# A Minibinder Against a Eubacteriales AAA+ ATPase Domain-Containing Protein

## The starting design and how it sits

We begin with a 92-residue minibinder that lays its first helix across a patch of strands and loops on its target, an AAA+ ATPase domain-containing protein from Eubacteriales. Every structure and every effect on binding that we discuss is computed by a model, not measured.

Here is the target: MNLIFCGCSGSGKTTAIRRILQELHEPIYGFWTEKLAPDLDGCSPVYIHGYREPLCFDHLIGTCKNRQAEKFPEVFDSVGTTYLTDIPKGSLVVMDEIGCMESEAKEFINAIFRILDGDYRVIAAVRDKSTPLLDAVRTHHKSVCLTPESFCCQDLVSILR

And here is the starting binder: MLAEKLKKYLSRNRALINQSTPEEMEKNMATVKIEDGGKLHPLKILSEKYEKLSSTETSLTFYVTLGGEKLSASFYRDKGKLTKIEVKEVSS

Computed backbone of the complex, before any changes:
Amino acid sequence: MNLIFCGCSGSGKTTAIRRILQELHEPIYGFWTEKLAPDLDGCSPVYIHGYREPLCFDHLIGTCKNRQAEKFPEVFDSVGTTYLTDIPKGSLVVMDEIGCMESEAKEFINAIFRILDGDYRVIAAVRDKSTPLLDAVRTHHKSVCLTPESFCCQDLVSILR
Amino acid sequence: MLAEKLKKYLSRNRALINQSTPEEMEKNMATVKIEDGGKLHPLKILSEKYEKLSSTETSLTFYVTLGGEKLSASFYRDKGKLTKIEVKEVSS
């Protein structure tokens, strides 16, 4: 079952996921993307990391400046894909956030769908935008789309246990 | 040439560097690998030097090898905020 948190940026998707994970006491797999506040030059780097992992120079998946983004799909395909590989069946897998920056990362996208198709309990946050990738995640036959305000955290925790 | 590539790599990480402690900087510097000529060259730290330059200014310098070259990477701060990244070739 794929629990898909939809909604605009800042709608509380990551906070909702964090609250759910605080109640669970099991190995957590998957990936997170984290955008830092802009530096003095107005440049905001975006990193990919695993559960509770520190940020790392070589996990830089892109930079944002002046409404433009430089993307590093090779980092998604190498580092990102490792977070979605060799996961035990039935595991809890988090994908926060599936967005637009990975659009050229074919191996990573394939890994996302292997997780969505597989025998896993999935929690994902999806960027509020219509693209082939994002639409396919939301309309996947195992996906149930939620908004942060449309659920009770304890009910979701009970379902995932 | 490797110096310029290293400076570019570090500059992409400026915001993370700005919020990093010296310990976090050492860990991250040790992960650095730079592509040049179709080869991936790991960075190796030889030594570190922390200097207080004034009442508000500091520098943290890593002396490193990269692809057989000796380089220095210096991170200057004023009032704790990163102001300059400098990468230089080091004479033996």
């Amino acid at each position: 079952m794929n629990l898909i948190f939809c909604g605009c940026s800042g709608s509380g998707k990551t906070t909702a996921i964090r609250r759910i994970l605080q109640e669970l006491h099991e190995p957590i797999y998957g990936f997170w993307t984290e955008k830092l506040a802009p530096d003095l030059d107005g440049c905001s780097p975006v990193y990919i990391h695993g559960y509770r992992e520190p940020l790392c120079f070589d996990h830089l998946i892109g930079t944002c400046k002046n409404r433009q983004a430089e993307k590093f799909p090779e980092v998604f395909d190498s580092v990102g894909t490792t977070y979605l590989t060799d996961i035990p069946k039935g595991s809890l897998v988090v994908m926060d956030e599936i967005g637009c920056m990975e659009s050229e990362a074919k191996e990573f996208i394939n890994a996302i769908f292997r997780i969505l198709d597989g025998d896993y309990r999935v929690i994902a946050a999806v960027r509020d935008k219509s693209t082939p990738l994002l639409d396919a995640v939301r309309t996947h036959h195992k996906s149930v789309c939620l908004t942060p305000e449309s659920f009770c955290c304890q009910d979701l925790v009970s379902i995932l246990r | 040439m490797l110096a310029e590539k290293l400076k570019k790599y570090l500059s992409r990480n400026r915001a993370l560097i700005n919020q990093s402690t010296p310990e976090e900087m050492e860990k991250n510097m040790a992960t650095v690998k730079i592509e040049d000529g179709g080869k991936l060259h790991p960075l190796k730290i030889l030594s570190e030097k922390y200097e207080k330059l004034s009442s508000t200014e500091t520098s943290l310098t890593f002396y490193v090898t990269l692809g057989g070259e000796k380089l220095s990477a210096s991170f200057y701060r004023d009032k704790g905020k990163l102001t300059k990244i400098e990468v230089k070739e080091v004479s033996s």

Let's walk along the interface. The binder's Tyr9, Leu10, Asn13, Leu16 and Ile17, all on helix 1, gather around Phe57 in a loop of the target. They are joined by the binder's Met25 and Asn28 on helix 2, and by its loop residue Val32. Elsewhere on helix 1, Arg12 forms a salt bridge with the target's Glu70, Arg14 rests against the target's Asp39, and Ala15 meets the target's Leu36 and Pro45.

Each mutant is built on the best design so far, which we'll call the template, and is compared with it.

## Helices 1 and 2 at the target's Phe57 loop

Our first mutant is L16R/Q19E, and its predicted binding is far weaker. In the template, the binder's Leu16 lies among the target's Leu36, Tyr47, Leu55, Cys56 and Phe57, while its Gln19 only grazes the target's Leu36 and Leu55. The model cannot place the mutant reliably, so we have no new contacts to read. A charged arginine in such hydrophobic surroundings is a plausible cause, though we cannot separate it from the glutamate. We keep neither.

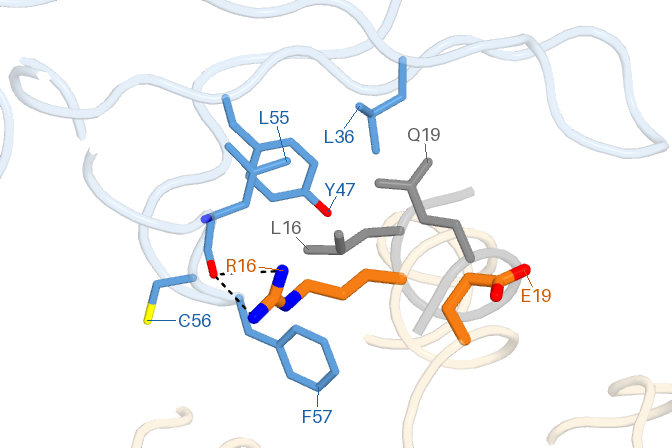
L16R/Q19E is shown with old side chains in gray, new ones in orange, and the target's Leu36, Tyr47, Leu55, Cys56 and Phe57 in blue. Each close-up shows one of several predicted models, with close polar atoms joined by dashes; the text follows the consensus of the predictions, so the two can differ.

With I17F/Q19N, the design is much less likely to bind, by the model. The binder's Ile17 sits against the ring of the target's Phe57, and a bulkier phenylalanine may not fit there. Asparagine at position 19 shortens a side chain that was hardly engaged. Crowding is only a guess, since the mutations come together and yield no trustworthy complex. The template stays.

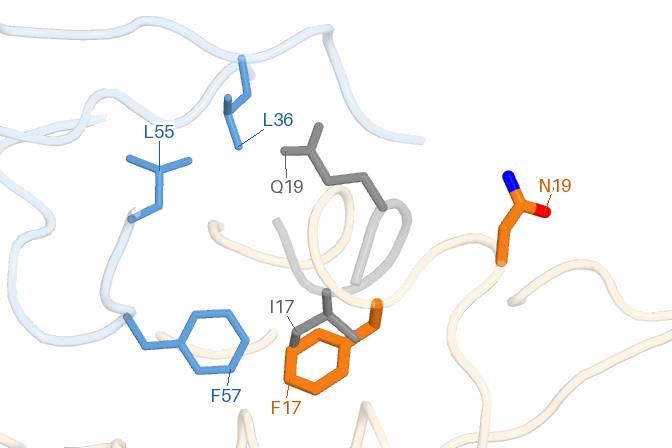
I17F/Q19N appears beside the target's Leu36, Leu55 and Phe57.

Over on helix 2, N28V makes predicted binding far weaker. The binder's Asn28 lies against the target's Cys56 and Phe57 and forms a hydrogen bond to the Phe57 backbone. With valine there, the model finds no convincing way to seat the binder. Valine's side chain cannot make that bond, and its branched shape is an awkward fit for helices. We can infer that the asparagine helps hold the target's loop in position, and we retain it.

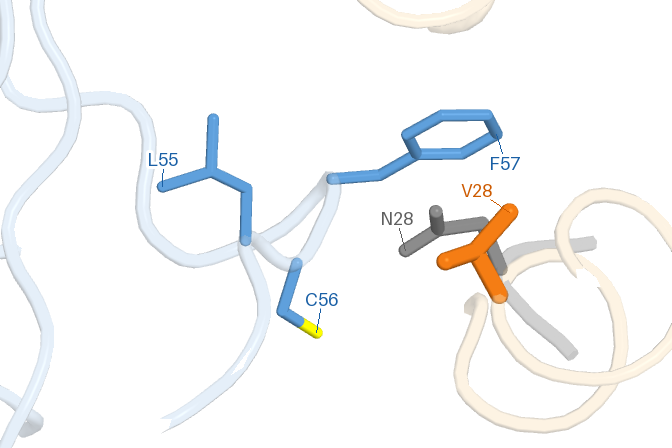
N28V is drawn with the target's Leu55, Cys56 and Phe57.

## The flank of helix 1, from the target's Glu34 to Pro45

Now take A15L/Q19H, for which predicted binding is weaker. The binder's small Ala15 fits against the target's Leu36 and Pro45. Leucine keeps Pro45 but trades Leu36 for the acidic Asp39, and histidine at binder position 19 finds no lasting partner. The binder's Leu16 also loses the target's Leu36, and its Val32 loses the target's Phe57. Perhaps the larger leucine nudges the helix out of place, but either mutation could be responsible. Both are dropped.

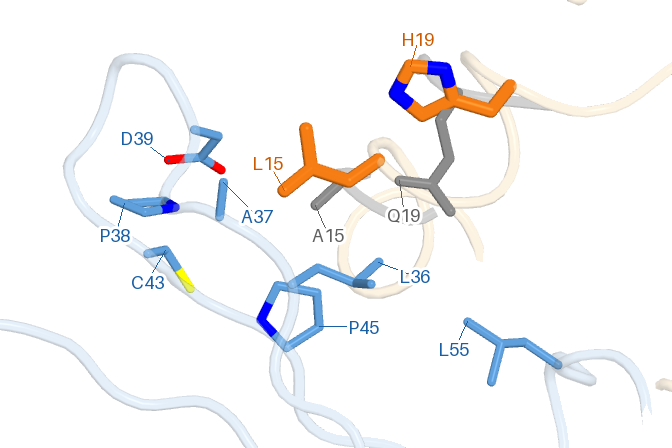
A15L/Q19H is shown among target residues including Leu36, Asp39, Pro45 and Leu55.

Next door, R14N leaves predicted binding about the same. Asparagine rests against the target's Asp39, as arginine does. The binder's Asn28 gains a hydrogen bond to the backbone of the target's Leu55, while its Arg12 loses the salt bridge to the target's Glu70 and its Ala15 loses the target's Leu36. These shifts may offset one another, and the charge at position 14 seems dispensable here. We carry on with arginine.

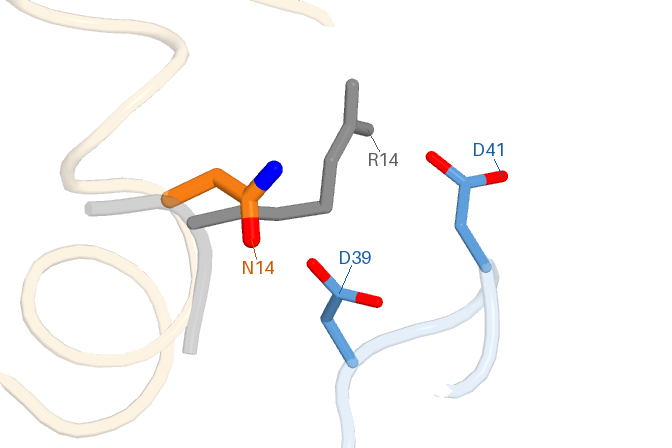
R14N appears with the target's Asp39 and Asp41.

Then comes Q19R, and predicted binding is stronger. Where the binder's glutamine merely brushes the target's Leu36 and Leu55, arginine forms a salt bridge with Glu34 on a target strand. A long, positively charged side chain suits an acidic partner at the rim of an interface, and that pairing may account for the gain in this setting, even as the binder's Val32 slips off the target's Phe57. This mutant becomes the template.

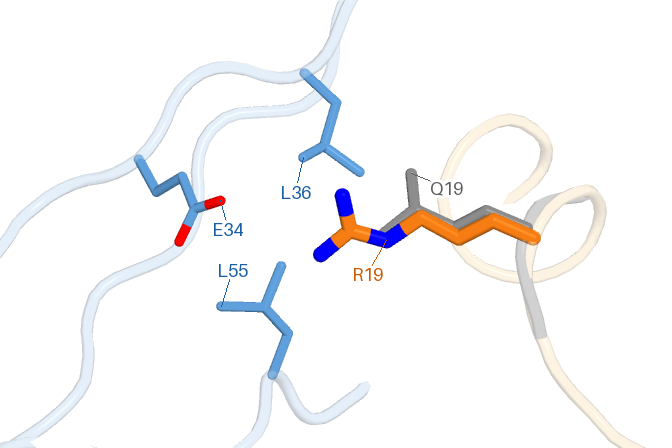
Q19R is drawn alongside the target's Glu34, Leu36 and Leu55.

## Around the ring of the target's Phe57

The mutant N13H/N28F is far less likely to bind, by the model. In the template, the binder's Asn13 forms a hydrogen bond with the target's Tyr47 and touches its Phe57, while the binder's Asn28 holds the Phe57 backbone. No dependable arrangement emerges for the mutant. Phenylalanine, like valine, cannot supply the side-chain hydrogen bond at position 28, but this pair alone cannot tell us what each mutation does. The template is unchanged.

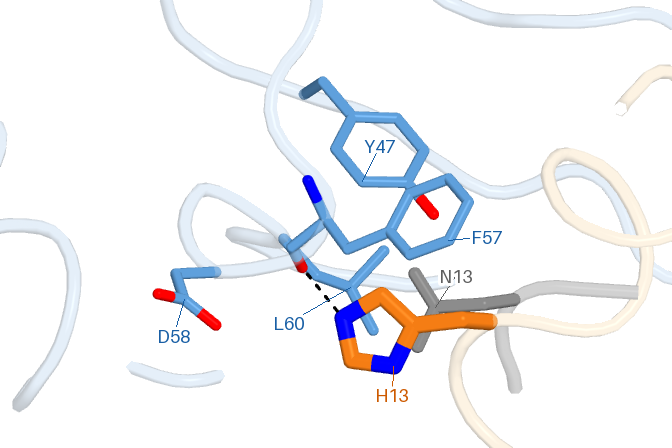
The N13H mutation is shown with the target's Tyr47, Phe57, Asp58 and Leu60.

For S20M/L66M, the model predicts stronger binding. The binder's Ser20, in the loop after helix 1, has no consistent partner, whereas methionine reaches the target's Phe57. Around that ring, the binder's Val32 regains contact and its Leu16 loses it. Position 66, on the binder's fourth strand, makes no stable contact with the target as either leucine or methionine. Extra hydrophobic cover for the ring is the natural reading, although Met66 could act through the binder's fold. Both mutations join the template.

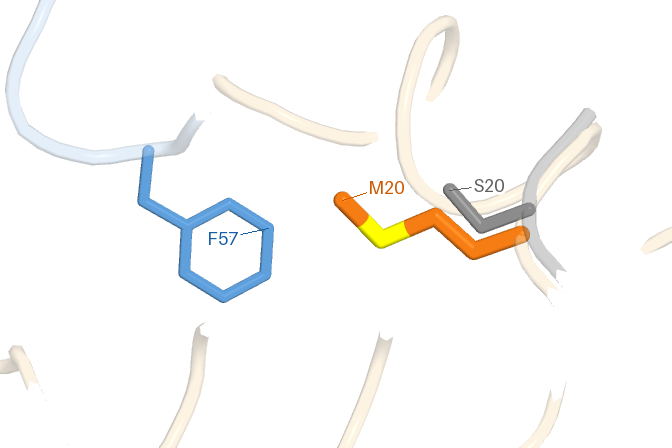
The S20M mutation appears next to the target's Phe57.

At the same loop position, M20Q gives far weaker predicted binding. Glutamine only skims the target's Leu55 and Phe57. The binder's Leu16 returns to the target's Phe57 but leaves Cys56, and the binder's Arg12 loses the target's Thr63. Notice that glutamine is about as long as methionine but has a polar tip. Since Met66 is still present, this result isolates position 20 and suggests that its nonpolar character matters. We keep methionine.

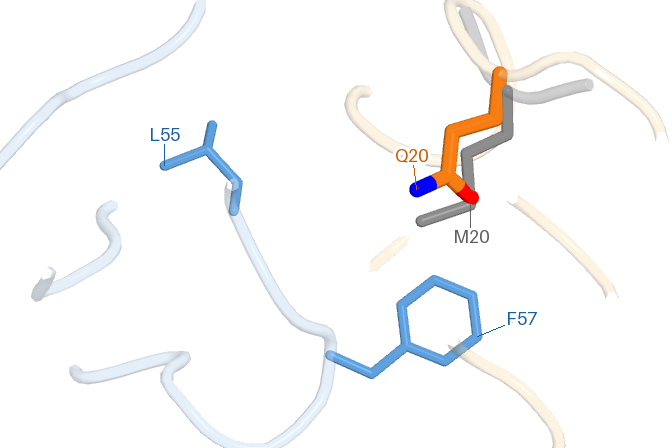
M20Q is drawn with the target's Leu55 and Phe57.

Back on helix 1, L10K leaves the design much less likely to bind, by the model. The binder's Leu10 is part of the hydrophobic wall around the target's Phe57, and the lysine mutant cannot be positioned with any certainty. The likely trouble is the cost of burying a charge beside the ring, which could also disturb the binder's own packing. Leucine stays.

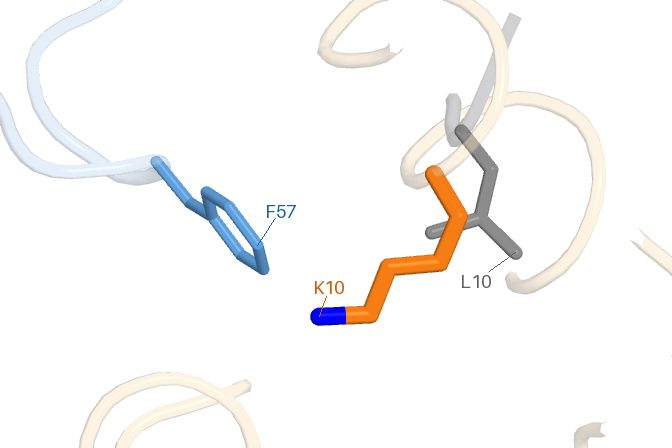
L10K is shown beside the target's Phe57.

## Helix 1 and the target's strands

With R19L, predicted binding is essentially unchanged. In the current template, the binder's Arg19 leans on the target's Leu36 and shows no salt bridge to Glu34. Leucine makes only glancing contact with that same Leu36. So the salt bridge seems to come and go, and arginine is not essential in this background, despite its earlier gain over glutamine. The contacts do not fully explain the two results. Arg19 remains in the template.

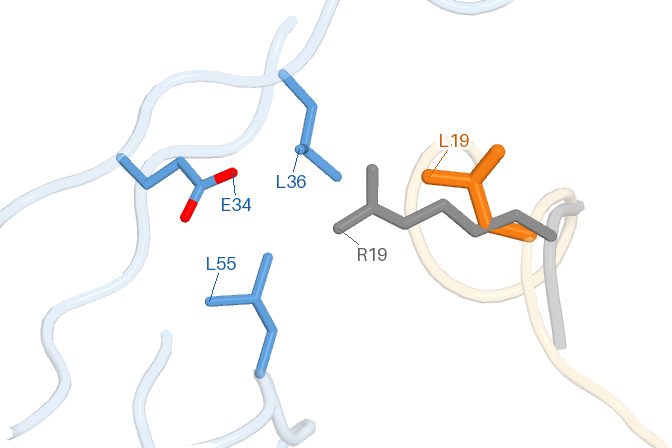
R19L appears with the target's Glu34, Leu36 and Leu55.

Now consider N13H by itself, which is more likely to bind, by the model. Histidine preserves the asparagine's hydrogen bond to the target's Tyr47 and its contact with Phe57, and also settles against the target's Tyr47 and Leu60. A ring that can form hydrogen bonds probably fills this space better, even though the binder's Met25 loses touch with the target's Phe57. We carry His13 forward. Looking back, the result for N13H/N28F now points toward Phe28, with the caution that the template was different then.

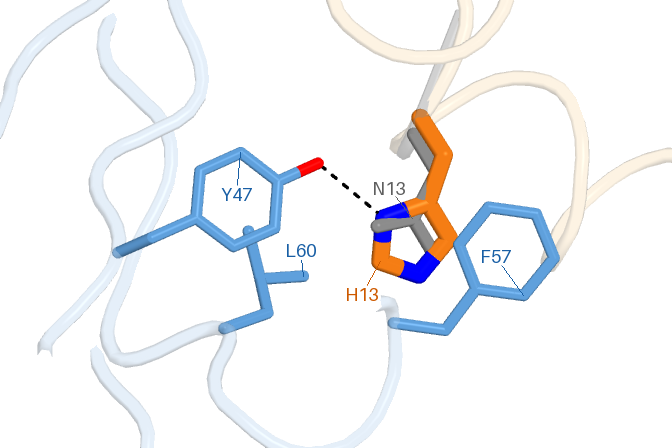
N13H is drawn among the target's Tyr47, Phe57 and Leu60.

One residue earlier, R12K makes no real difference to predicted binding. The binder's Arg12 stretches over the target's Leu60, Thr63 and Phe72 and pairs with its Glu70. Lysine keeps Leu60 and the salt bridge while giving up Thr63 and Phe72, which suggests that those extra contacts add little. The template keeps arginine.

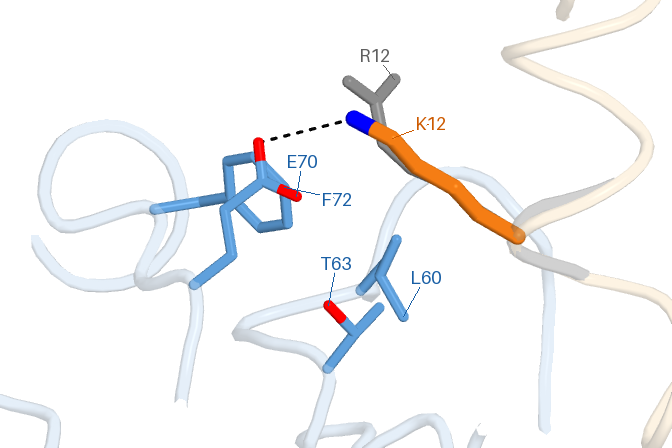
R12K is shown with the target's Leu60, Thr63, Glu70 and Phe72.

The mutant R12Y is about as likely to bind as the template, by the model. Tyrosine covers the target's Leu60, Thr63, Glu70 and Phe72, and replaces the salt bridge to Glu70 with a hydrogen bond. Nearby, the binder's Arg14 loses a salt bridge to the target's Asp39. Position 12 apparently needs no positive charge, as arginine, lysine and tyrosine all offer a nonpolar body with a polar end. Again we stay with arginine.

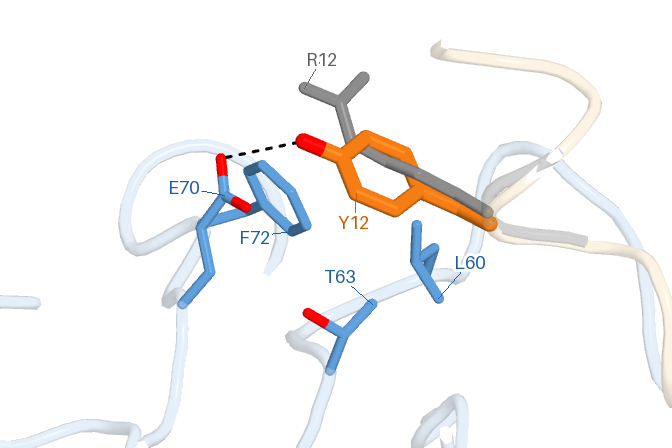
R12Y appears against the target's Leu60, Thr63, Glu70 and Phe72.

## Where helix 1 meets the binder's loop

With I17L/M20A, predicted binding is weaker. Leucine at binder position 17 still touches the target's Phe57, but alanine at position 20 no longer reaches it. The binder's Leu16 regains that ring, while its Arg12 loses the target's Thr63 and Phe72 and its Arg14 stops resting against the target's Asp39. Losing the methionine's cover fits what we have seen with serine and glutamine, though I17L may contribute too. Neither mutation is kept.

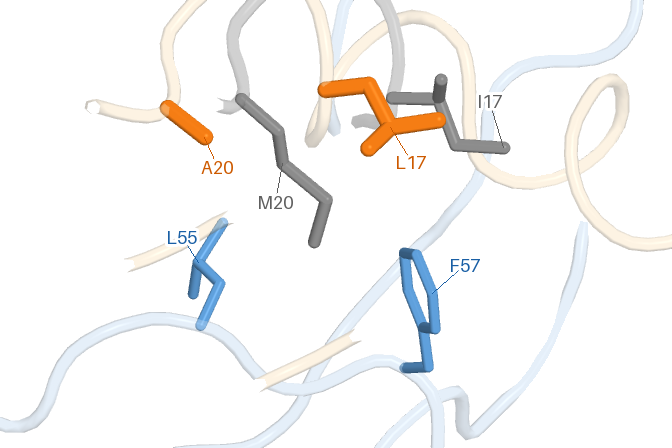
I17L/M20A is drawn with the target's Leu55 and Phe57.

## The whole interface

The best design overall is N13H/Q19R/S20M/L66M. Its predicted binding is far stronger than that of the starting design, and the model is confident in its interface.

Here is its sequence: MLAEKLKKYLSRHRALINRMTPEEMEKNMATVKIEDGGKLHPLKILSEKYEKLSSTETSLTFYVTMGGEKLSASFYRDKGKLTKIEVKEVSS

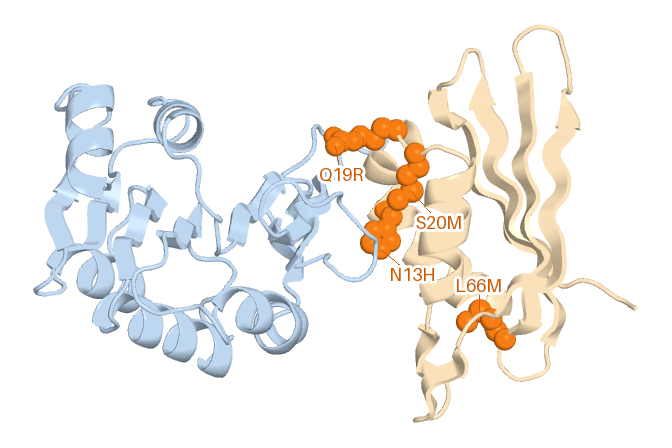
The whole final complex is shown with the target in pale blue, the binder in pale orange, and the side chains of N13H/Q19R/S20M/L66M as orange spheres.

So what does this target want from a binder? Above all, the predictions favor a largely hydrophobic enclosure for its Phe57, built here from the binder's Tyr9, Leu10, Ile17, Met20 and Val32, with Leu16 covering the neighboring nonpolar patch. They also favor well-placed hydrogen bonds at that enclosure: the binder's Asn28 to the target's Phe57 backbone, and the binder's His13 to the target's Tyr47.

At the rim, the predictions are more permissive. In the final complex, the binder's Arg12 pairs with the target's Glu70, its Arg14 with Asp39 and Asp41, and its Arg19 with Glu34, while its Thr31 forms a hydrogen bond with the target's Asp58. Yet lysine or tyrosine at binder position 12, asparagine at 14 and leucine at 19 each do about as well in the templates where they appear.

The predictions argue against lysine at binder position 10, a polar or short side chain at 20, and a hydrophobic replacement for Asn28. Less certainly, because the mutations come in pairs, they also disfavor a charge at 16 and added bulk at 15 or 17.